User: How does a binder grip a helical surface where greasy side chains, which favor burial, lie among charged ones that need water or a partner? The target is competence protein ComFB from Bacillales, and the binder is an 88-residue minibinder.

Target: MALFNAMETIVVNMFDEFSKSYELKCDCNKCKEDMLALVLNKIPPRYTSSEKGQLFIKGMYINPQLQSDVMRELMEAAIIVEHHQHHPEEV

Starting binder: NWSPNNRRMAANLVREIIAVTRRKARALEAAGDDSGRRRRIERLYRRLERLGESVERLAAAPQAEYAALLQETLQNAFDAADDVLDMQ

Predicted structure:
């Protein structure tokens, strides 16, 4: 049995788009994972057990308002991670 | 409000639906089908090709018409995906 939160792939895909337009101070895997965790813990999950359901939920996110909601959470997560990360050049 | 970012995300979603549908059609074709299902798959490939062309045309769509054209394209993409899932 597979129970899947469709928001996981949606947020990962939107992170990729976000990173093209927002200059992240650090793009390492740990910082990316921290951002994804912050976003996924704040947005409502959307569970499904079928491929049809996964496509339907992804289609909902064509809606510009829903996209903007996720982009806002990504921006907030980026700010948090930038202020809490350890970076060799931070003095 | 259909920003350049929103338009890219929508196009990527339609392309993903096409890609998933095409992969499933290939799997059904490889499994060996009767002639009726094989013809249905051949028509589906042509529909998917036209959908790909429609996605590329959306990039040039006027702002006033973009939402309606996208909704039609997305509905056609979901219909194609439903068709292949019904074949399984």

Advisor: It has to match both chemistries. Here, binder helices 1 and 3 cover the target's Leu55, Phe56 and Ile62 and pair with its Glu17, Glu51, Lys52 and Lys58. All structures and outcomes are computed, with nothing synthesized or measured. Each candidate is compared with the baseline, the best design so far.

User: Binder Glu16 and Asp82 form salt bridges with target Lys58 and Lys52, respectively. E16I with D82E: good idea or bad idea?

Advisor: Bad idea; predicted binding drops. No reliable pose emerges. Isoleucine cannot pair with lysine and glutamate may overreach, but either mutation could be responsible.

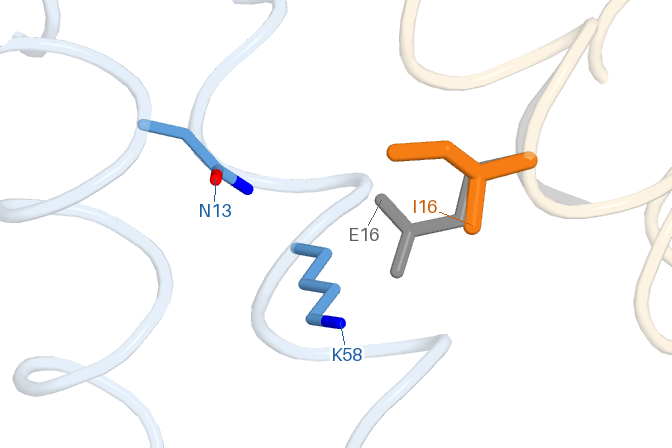
E16I laid onto the baseline pose near target Asn13 and Lys58, with the old side chain gray, the new orange and target residues blue. These views use one predicted model apiece and draw its polar contacts as dashes; the text follows the consensus of the predictions, so the two can differ.

User: Binder Leu13 touches target Lys58, Gly59 and Ile62, while Phe78 covers target Leu55 and Phe56. Do L13Y and F78L weaken the interaction?

Advisor: No, the modelled interaction is essentially unaffected, so the baseline stays. Tyr13 keeps only target Ile62, and Leu78 just grazes target Leu55. The contacts don't explain why these losses cost so little.

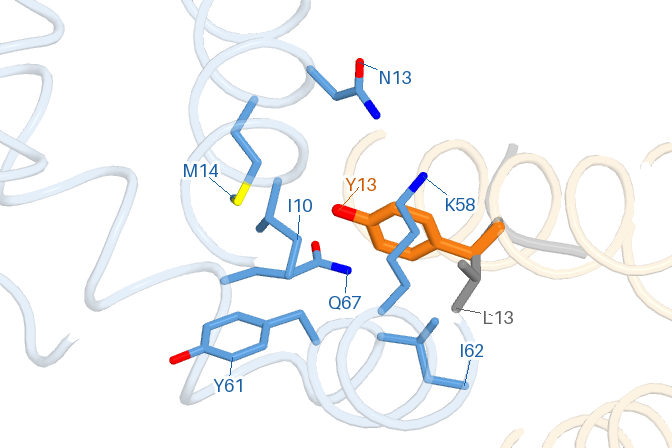
L13Y with target Lys58, Tyr61, Ile62 and neighbors.

User: Binder Ala10 rests against target Ile62. Tell me plainly whether A10L helps or harms, alongside F78L on the target's Leu55–Phe56 patch.

Advisor: It harms predicted binding, and the pose becomes uncertain. F78L was tolerated beside L13Y, so I suspect leucine crowds position 10.

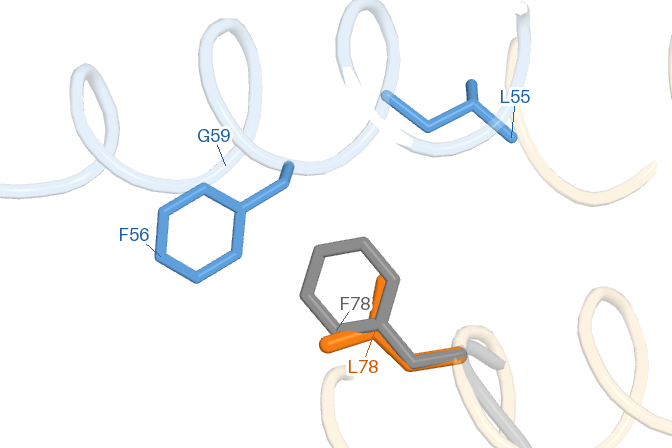
F78L laid onto the baseline pose near target Leu55, Phe56 and Gly59.

User: Trp2, in the binder's opening loop, touches target Ile62 and Pro64; binder Lys24 pairs with target Glu51. Are W2F and K24R a good idea?

Advisor: Yes, predicted affinity rises, making this the baseline. Phe2 keeps only target Pro64, Arg24 retains the salt bridge, and binder Asn6 gains a hydrogen bond to the target's Ile62 backbone. The smaller ring may let this end settle, though arginine could also contribute.

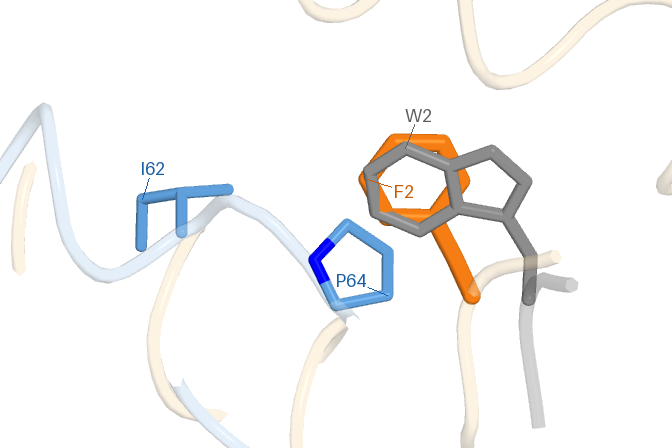
W2F beside target Ile62 and Pro64.

User: Binder Asn6 hydrogen-bonds to target Gln67 and the Ile62 backbone, and Ala10 touches that same isoleucine. Do N6Q and A10P weaken things?

Advisor: No, the computed interaction tightens greatly, and both carry forward. Gln6 hydrogen-bonds to target Ser68 and the Pro64 backbone, while its own backbone bonds to target Gln67. Pro10 stays against target Ile62. Glutamine's reach and proline's rigidity may cooperate, but their contributions can't be separated.

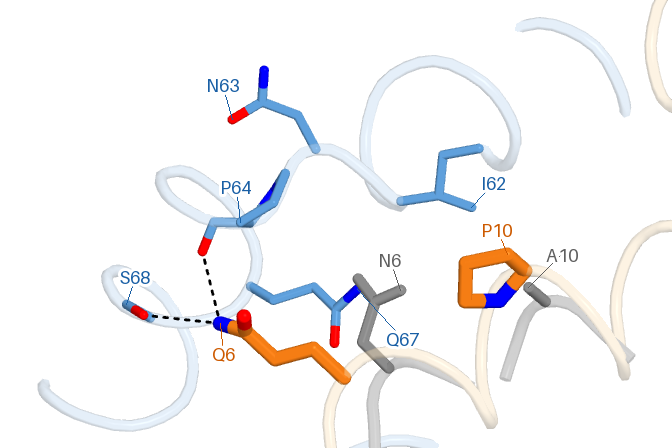
N6Q and A10P with target Ile62, Pro64, Gln67 and Ser68.

User: Neither Asn5 nor Ala81 of the binder has a steady target contact. Do N5A and A81L help or harm?

Advisor: They help predicted binding and join the baseline. Ala5 remains uninvolved, while Leu81 and nearby Leu85 now lie against target Lys52. Lysine's hydrocarbon stem offers a greasy surface, which plausibly explains the gain.

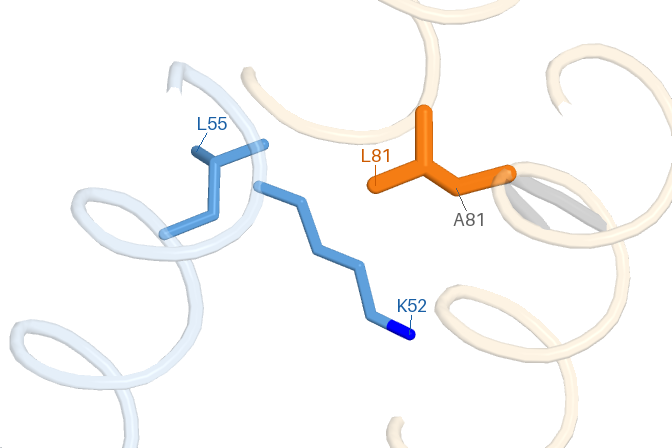
A81L near target Lys52 and Leu55.

User: Binder Phe2 sits on target Pro64, and Asp82 pairs with target Lys52. F2L with D82Q: good or bad idea?

Advisor: Bad idea; predicted binding falls sharply. Leu2 still meets target Pro64, but Gln82 offers only a neutral hydrogen bond, and binder Gln6 loses its bonds to target Gln67 and Ser68. Both ends of the interface probably suffer.

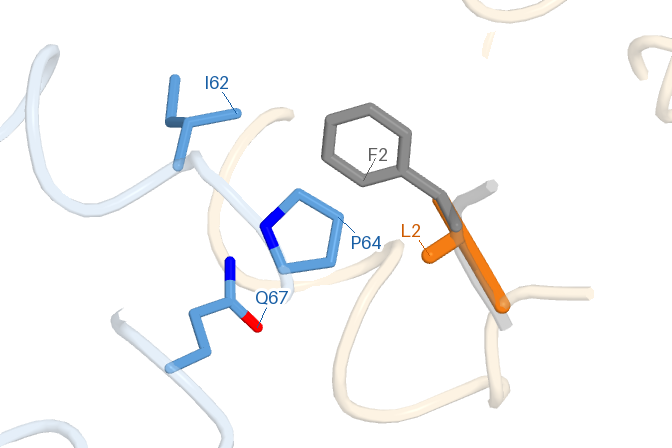
F2L near target Ile62, Pro64 and Gln67.

User: Binder Arg8 pairs with target Glu17, close to target Lys20. Does R8E weaken the interaction, together with F2W over target Pro64?

Advisor: Yes, the modelled interaction weakens greatly. Trp2 regains target Ile62, but binder Gln6 slips off target Pro64, and Glu8 faces the like-charged target Glu17. Repulsion is a likely cause, perhaps compounded by the larger ring.

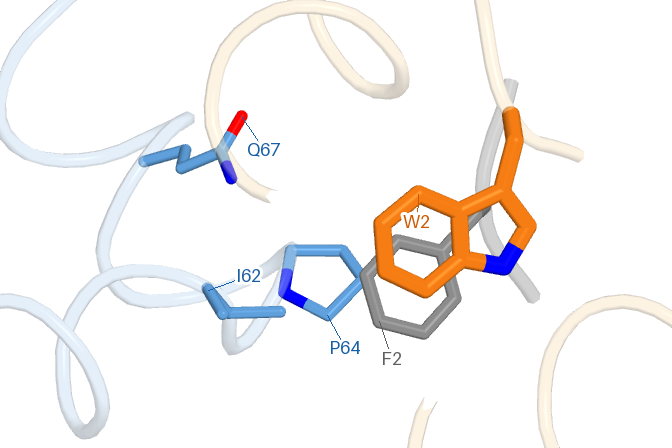
F2W near target Ile62, Pro64 and Gln67.

User: Binder Phe2 and Leu81 touch target Pro64 and Lys52, respectively. Plainly, do F2L and L81M help or harm?

Advisor: They harm predicted binding badly. Met81 adds target Leu55, but Leu2 has no steady contact, and binder Gln6 again loses hydrogen bonds. That recurrence suggests the phenyl ring supports the glutamine's position.

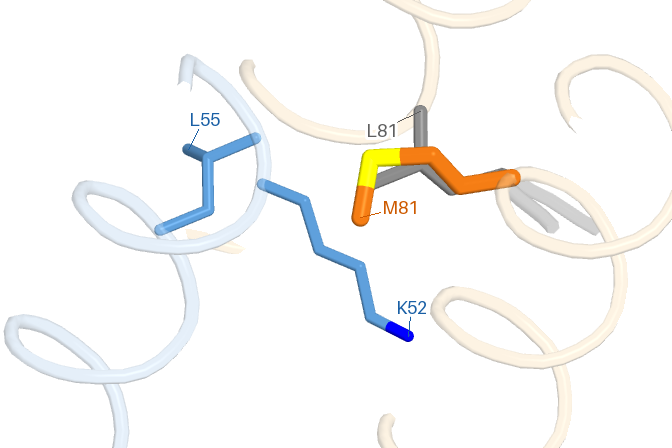
L81M near target Lys52 and Leu55.

User: Binder Gln6 bonds with target Pro64, Gln67 and Ser68, while Leu13 now touches just target Lys58. Good idea to try Q6N and L13V?

Advisor: Bad idea; predicted affinity drops. Val13 adds target Ile62, but Asn6 merely brushes target Glu17, and binder Phe2 leaves target Pro64. Asparagine seems too short to maintain the network.

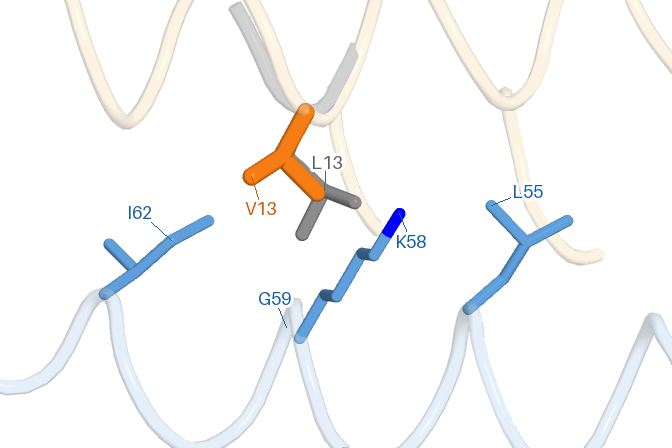
L13V among target Leu55, Lys58, Gly59 and Ile62.

User: Binder Pro10 leans on target Ile62, and Asp82 pairs with target Lys52. Do P10N and D82T weaken the interaction?

Advisor: Yes, severely in the prediction. Both positions keep their partners, but Thr82 trades the salt bridge for a hydrogen bond, and binder Gln6 loses its bonds to target Pro64 and Ser68. Lost charge and lost rigidity may both matter.

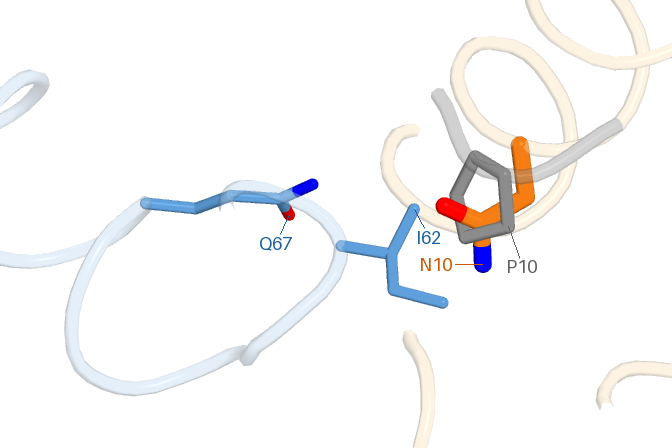
P10N beside target Ile62 and Gln67.

User: Binder Gln6 engages target Pro64, Gln67 and Ser68, whereas the binder's own loop residue Pro62 has no steady contact. Do Q6A and P62D help or harm?

Advisor: They do great harm to computed binding. Neither new residue holds the target, and binder Leu70 loses target Ile62. Removing glutamine's amide is the simplest explanation, although the loop change could contribute.

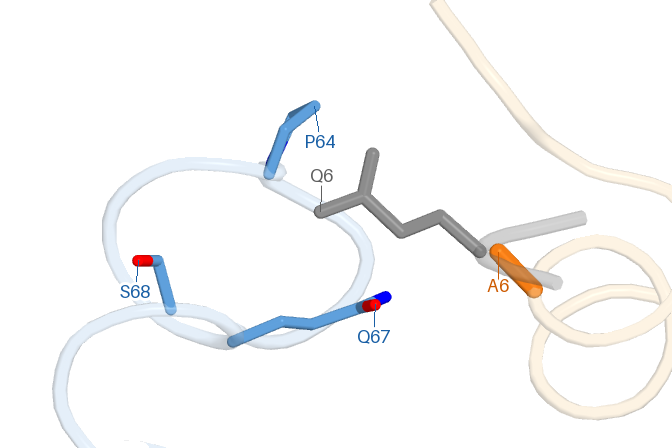
Q6A near target Pro64, Gln67 and Ser68.

User: Binder Leu13 touches target Lys58, and Phe78 covers target Leu55 and Phe56. L13E with F78M: good or bad idea?

Advisor: Bad idea; predicted binding plunges, leaving no dependable pose. A charge beside the hydrophobic patch may be costly, though methionine's part is unknown.

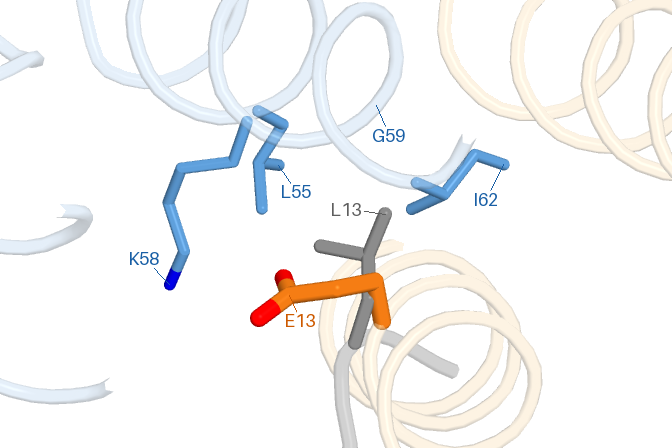
L13E with target Leu55, Lys58, Gly59 and Ile62.

User: Binder Asn1 grazes target Pro64, and Leu81 lies along target Lys52. Do N1Q and L81F weaken the interaction?

Advisor: No, predicted binding is about the same, and the baseline stays. Gln1 remains peripheral. Phe81 adds target Glu51 and Leu55, while binder Val20 loses that leucine, so the gain and loss may cancel.

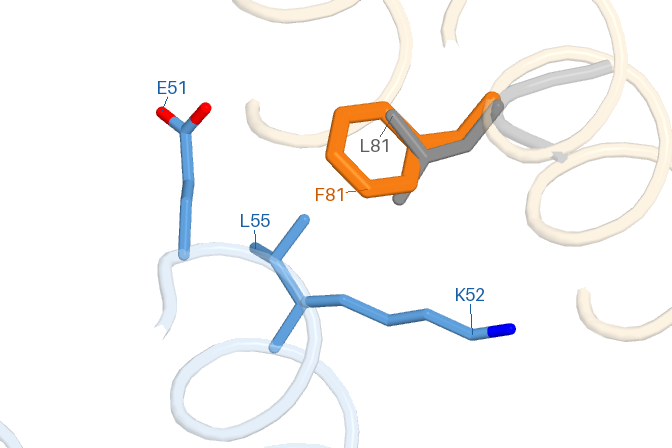
L81F beside target Glu51, Lys52 and Leu55.

User: Binder Arg8 pairs with target Glu17, and Leu13 touches target Lys58. Tell me whether R8K and L13E help or harm.

Advisor: They harm predicted binding substantially. Lys8 preserves the salt bridge. Glu13 contacts target Lys58 and Ile62 and hydrogen-bonds to the target's Gly59 backbone, yet forms no salt bridge. Partly burying an unpaired charge probably outweighs those contacts.

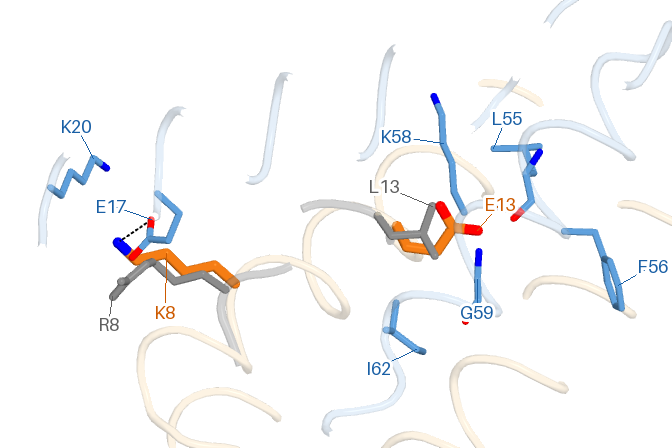
L13E and R8K with target Glu17, Lys20, Lys58, Gly59 and Ile62.

User: What about F2L, over target Pro64, with L13E, beside target Lys58? Good or bad idea?

Advisor: Bad idea; modelled affinity falls steeply. Leu2 hardly reaches target Pro64, binder Gln6 sheds hydrogen bonds, and Glu13 again lies against target Lys58, Gly59 and Ile62. Both suspected liabilities are present, so neither can be singled out.

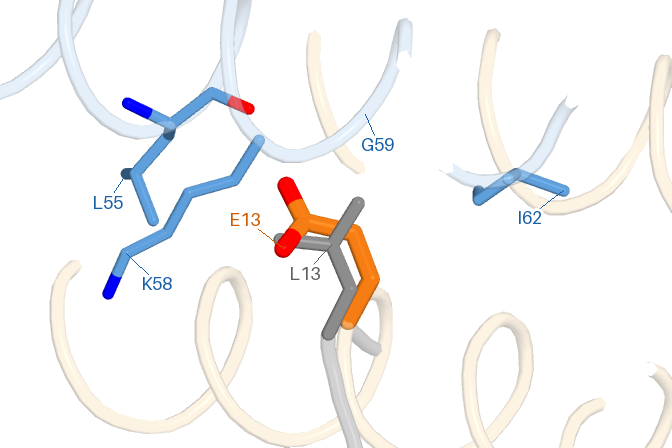
L13E near target Leu55, Lys58, Gly59 and Ile62.

User: Binder Met9 nestles among target Met14, Tyr61 and Gln67; Arg24 pairs with target Glu51. Do M9H and R24L weaken the interaction?

Advisor: Yes, the predicted interaction weakens. His9 shifts to target Ile62 and hydrogen-bonds to the target's Lys58 backbone, while Leu24 finds no steady partner. That apparently fails to repay the lost packing and salt bridge.

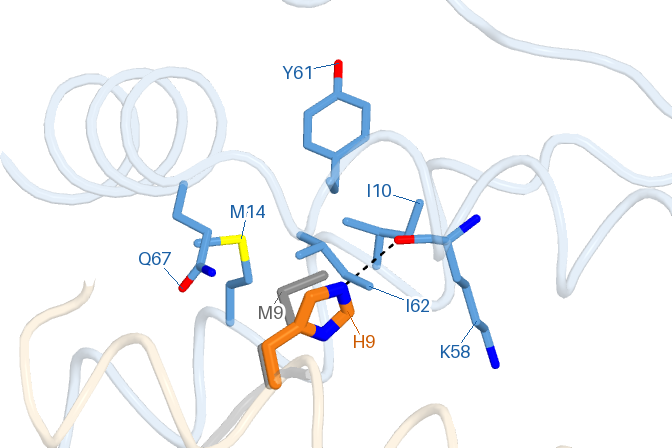
M9H among target Met14, Lys58, Tyr61, Ile62 and Gln67.

User: Binder Pro10 touches target Ile62, and Leu85 touches target Lys52. Do P10V and L85Y help or harm?

Advisor: They harm predicted binding greatly. Both keep their partners, but binder Gln6 loses target Pro64, much as with P10N. Proline may shape the start of helix 1, though tyrosine's effect isn't isolated.

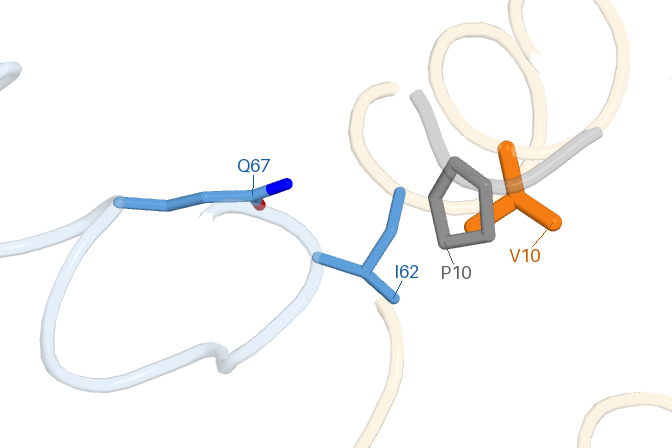
P10V beside target Ile62 and Gln67.

User: Which design is best overall?

Advisor: The one carrying W2F, N5A, N6Q, A10P, K24R and A81L. It is predicted to bind far better than the start, with a confidently modelled interface.

Final binder: NFSPAQRRMPANLVREIIAVTRRRARALEAAGDDSGRRRRIERLYRRLERLGESVERLAAAPQAEYAALLQETLQNAFDALDDVLDMQ

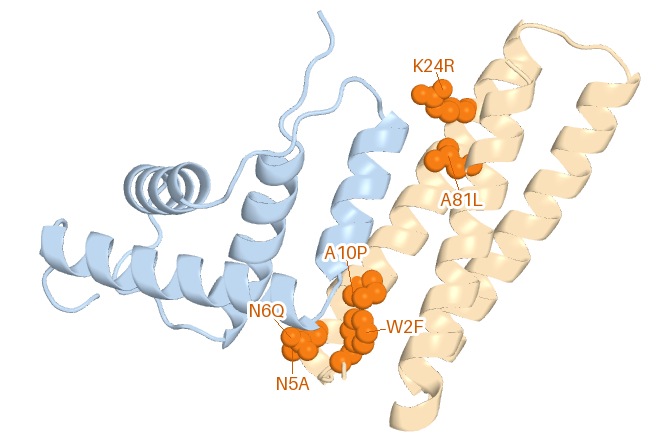
The final complex, with the target pale blue, the binder pale orange and side chains that differ from the start as orange spheres.

User: So what does this target want?

Advisor: The mutations came in pairs, so individual preferences are inferred. The predictions favor binder Gln6 bonding to target Pro64, Gln67 and Ser68, supported by Phe2 and Pro10. They favor hydrophobic cover too: binder Met9 against target Met14 and Tyr61, Leu70 and Leu74 on target Ile62, Phe78 on target Leu55 and Phe56, and leucine or phenylalanine at 81 along target Lys52.

Around that, they favor complementary charges: binder Arg8 for target Glu17, Arg23 and Arg24 for target Glu51, Glu16 for target Lys58, and Asp82 for target Lys52. They disfavor glutamate at binder position 8 or 13, a shorter side chain at 6, replacing Phe2 or Pro10, and giving up salt bridges.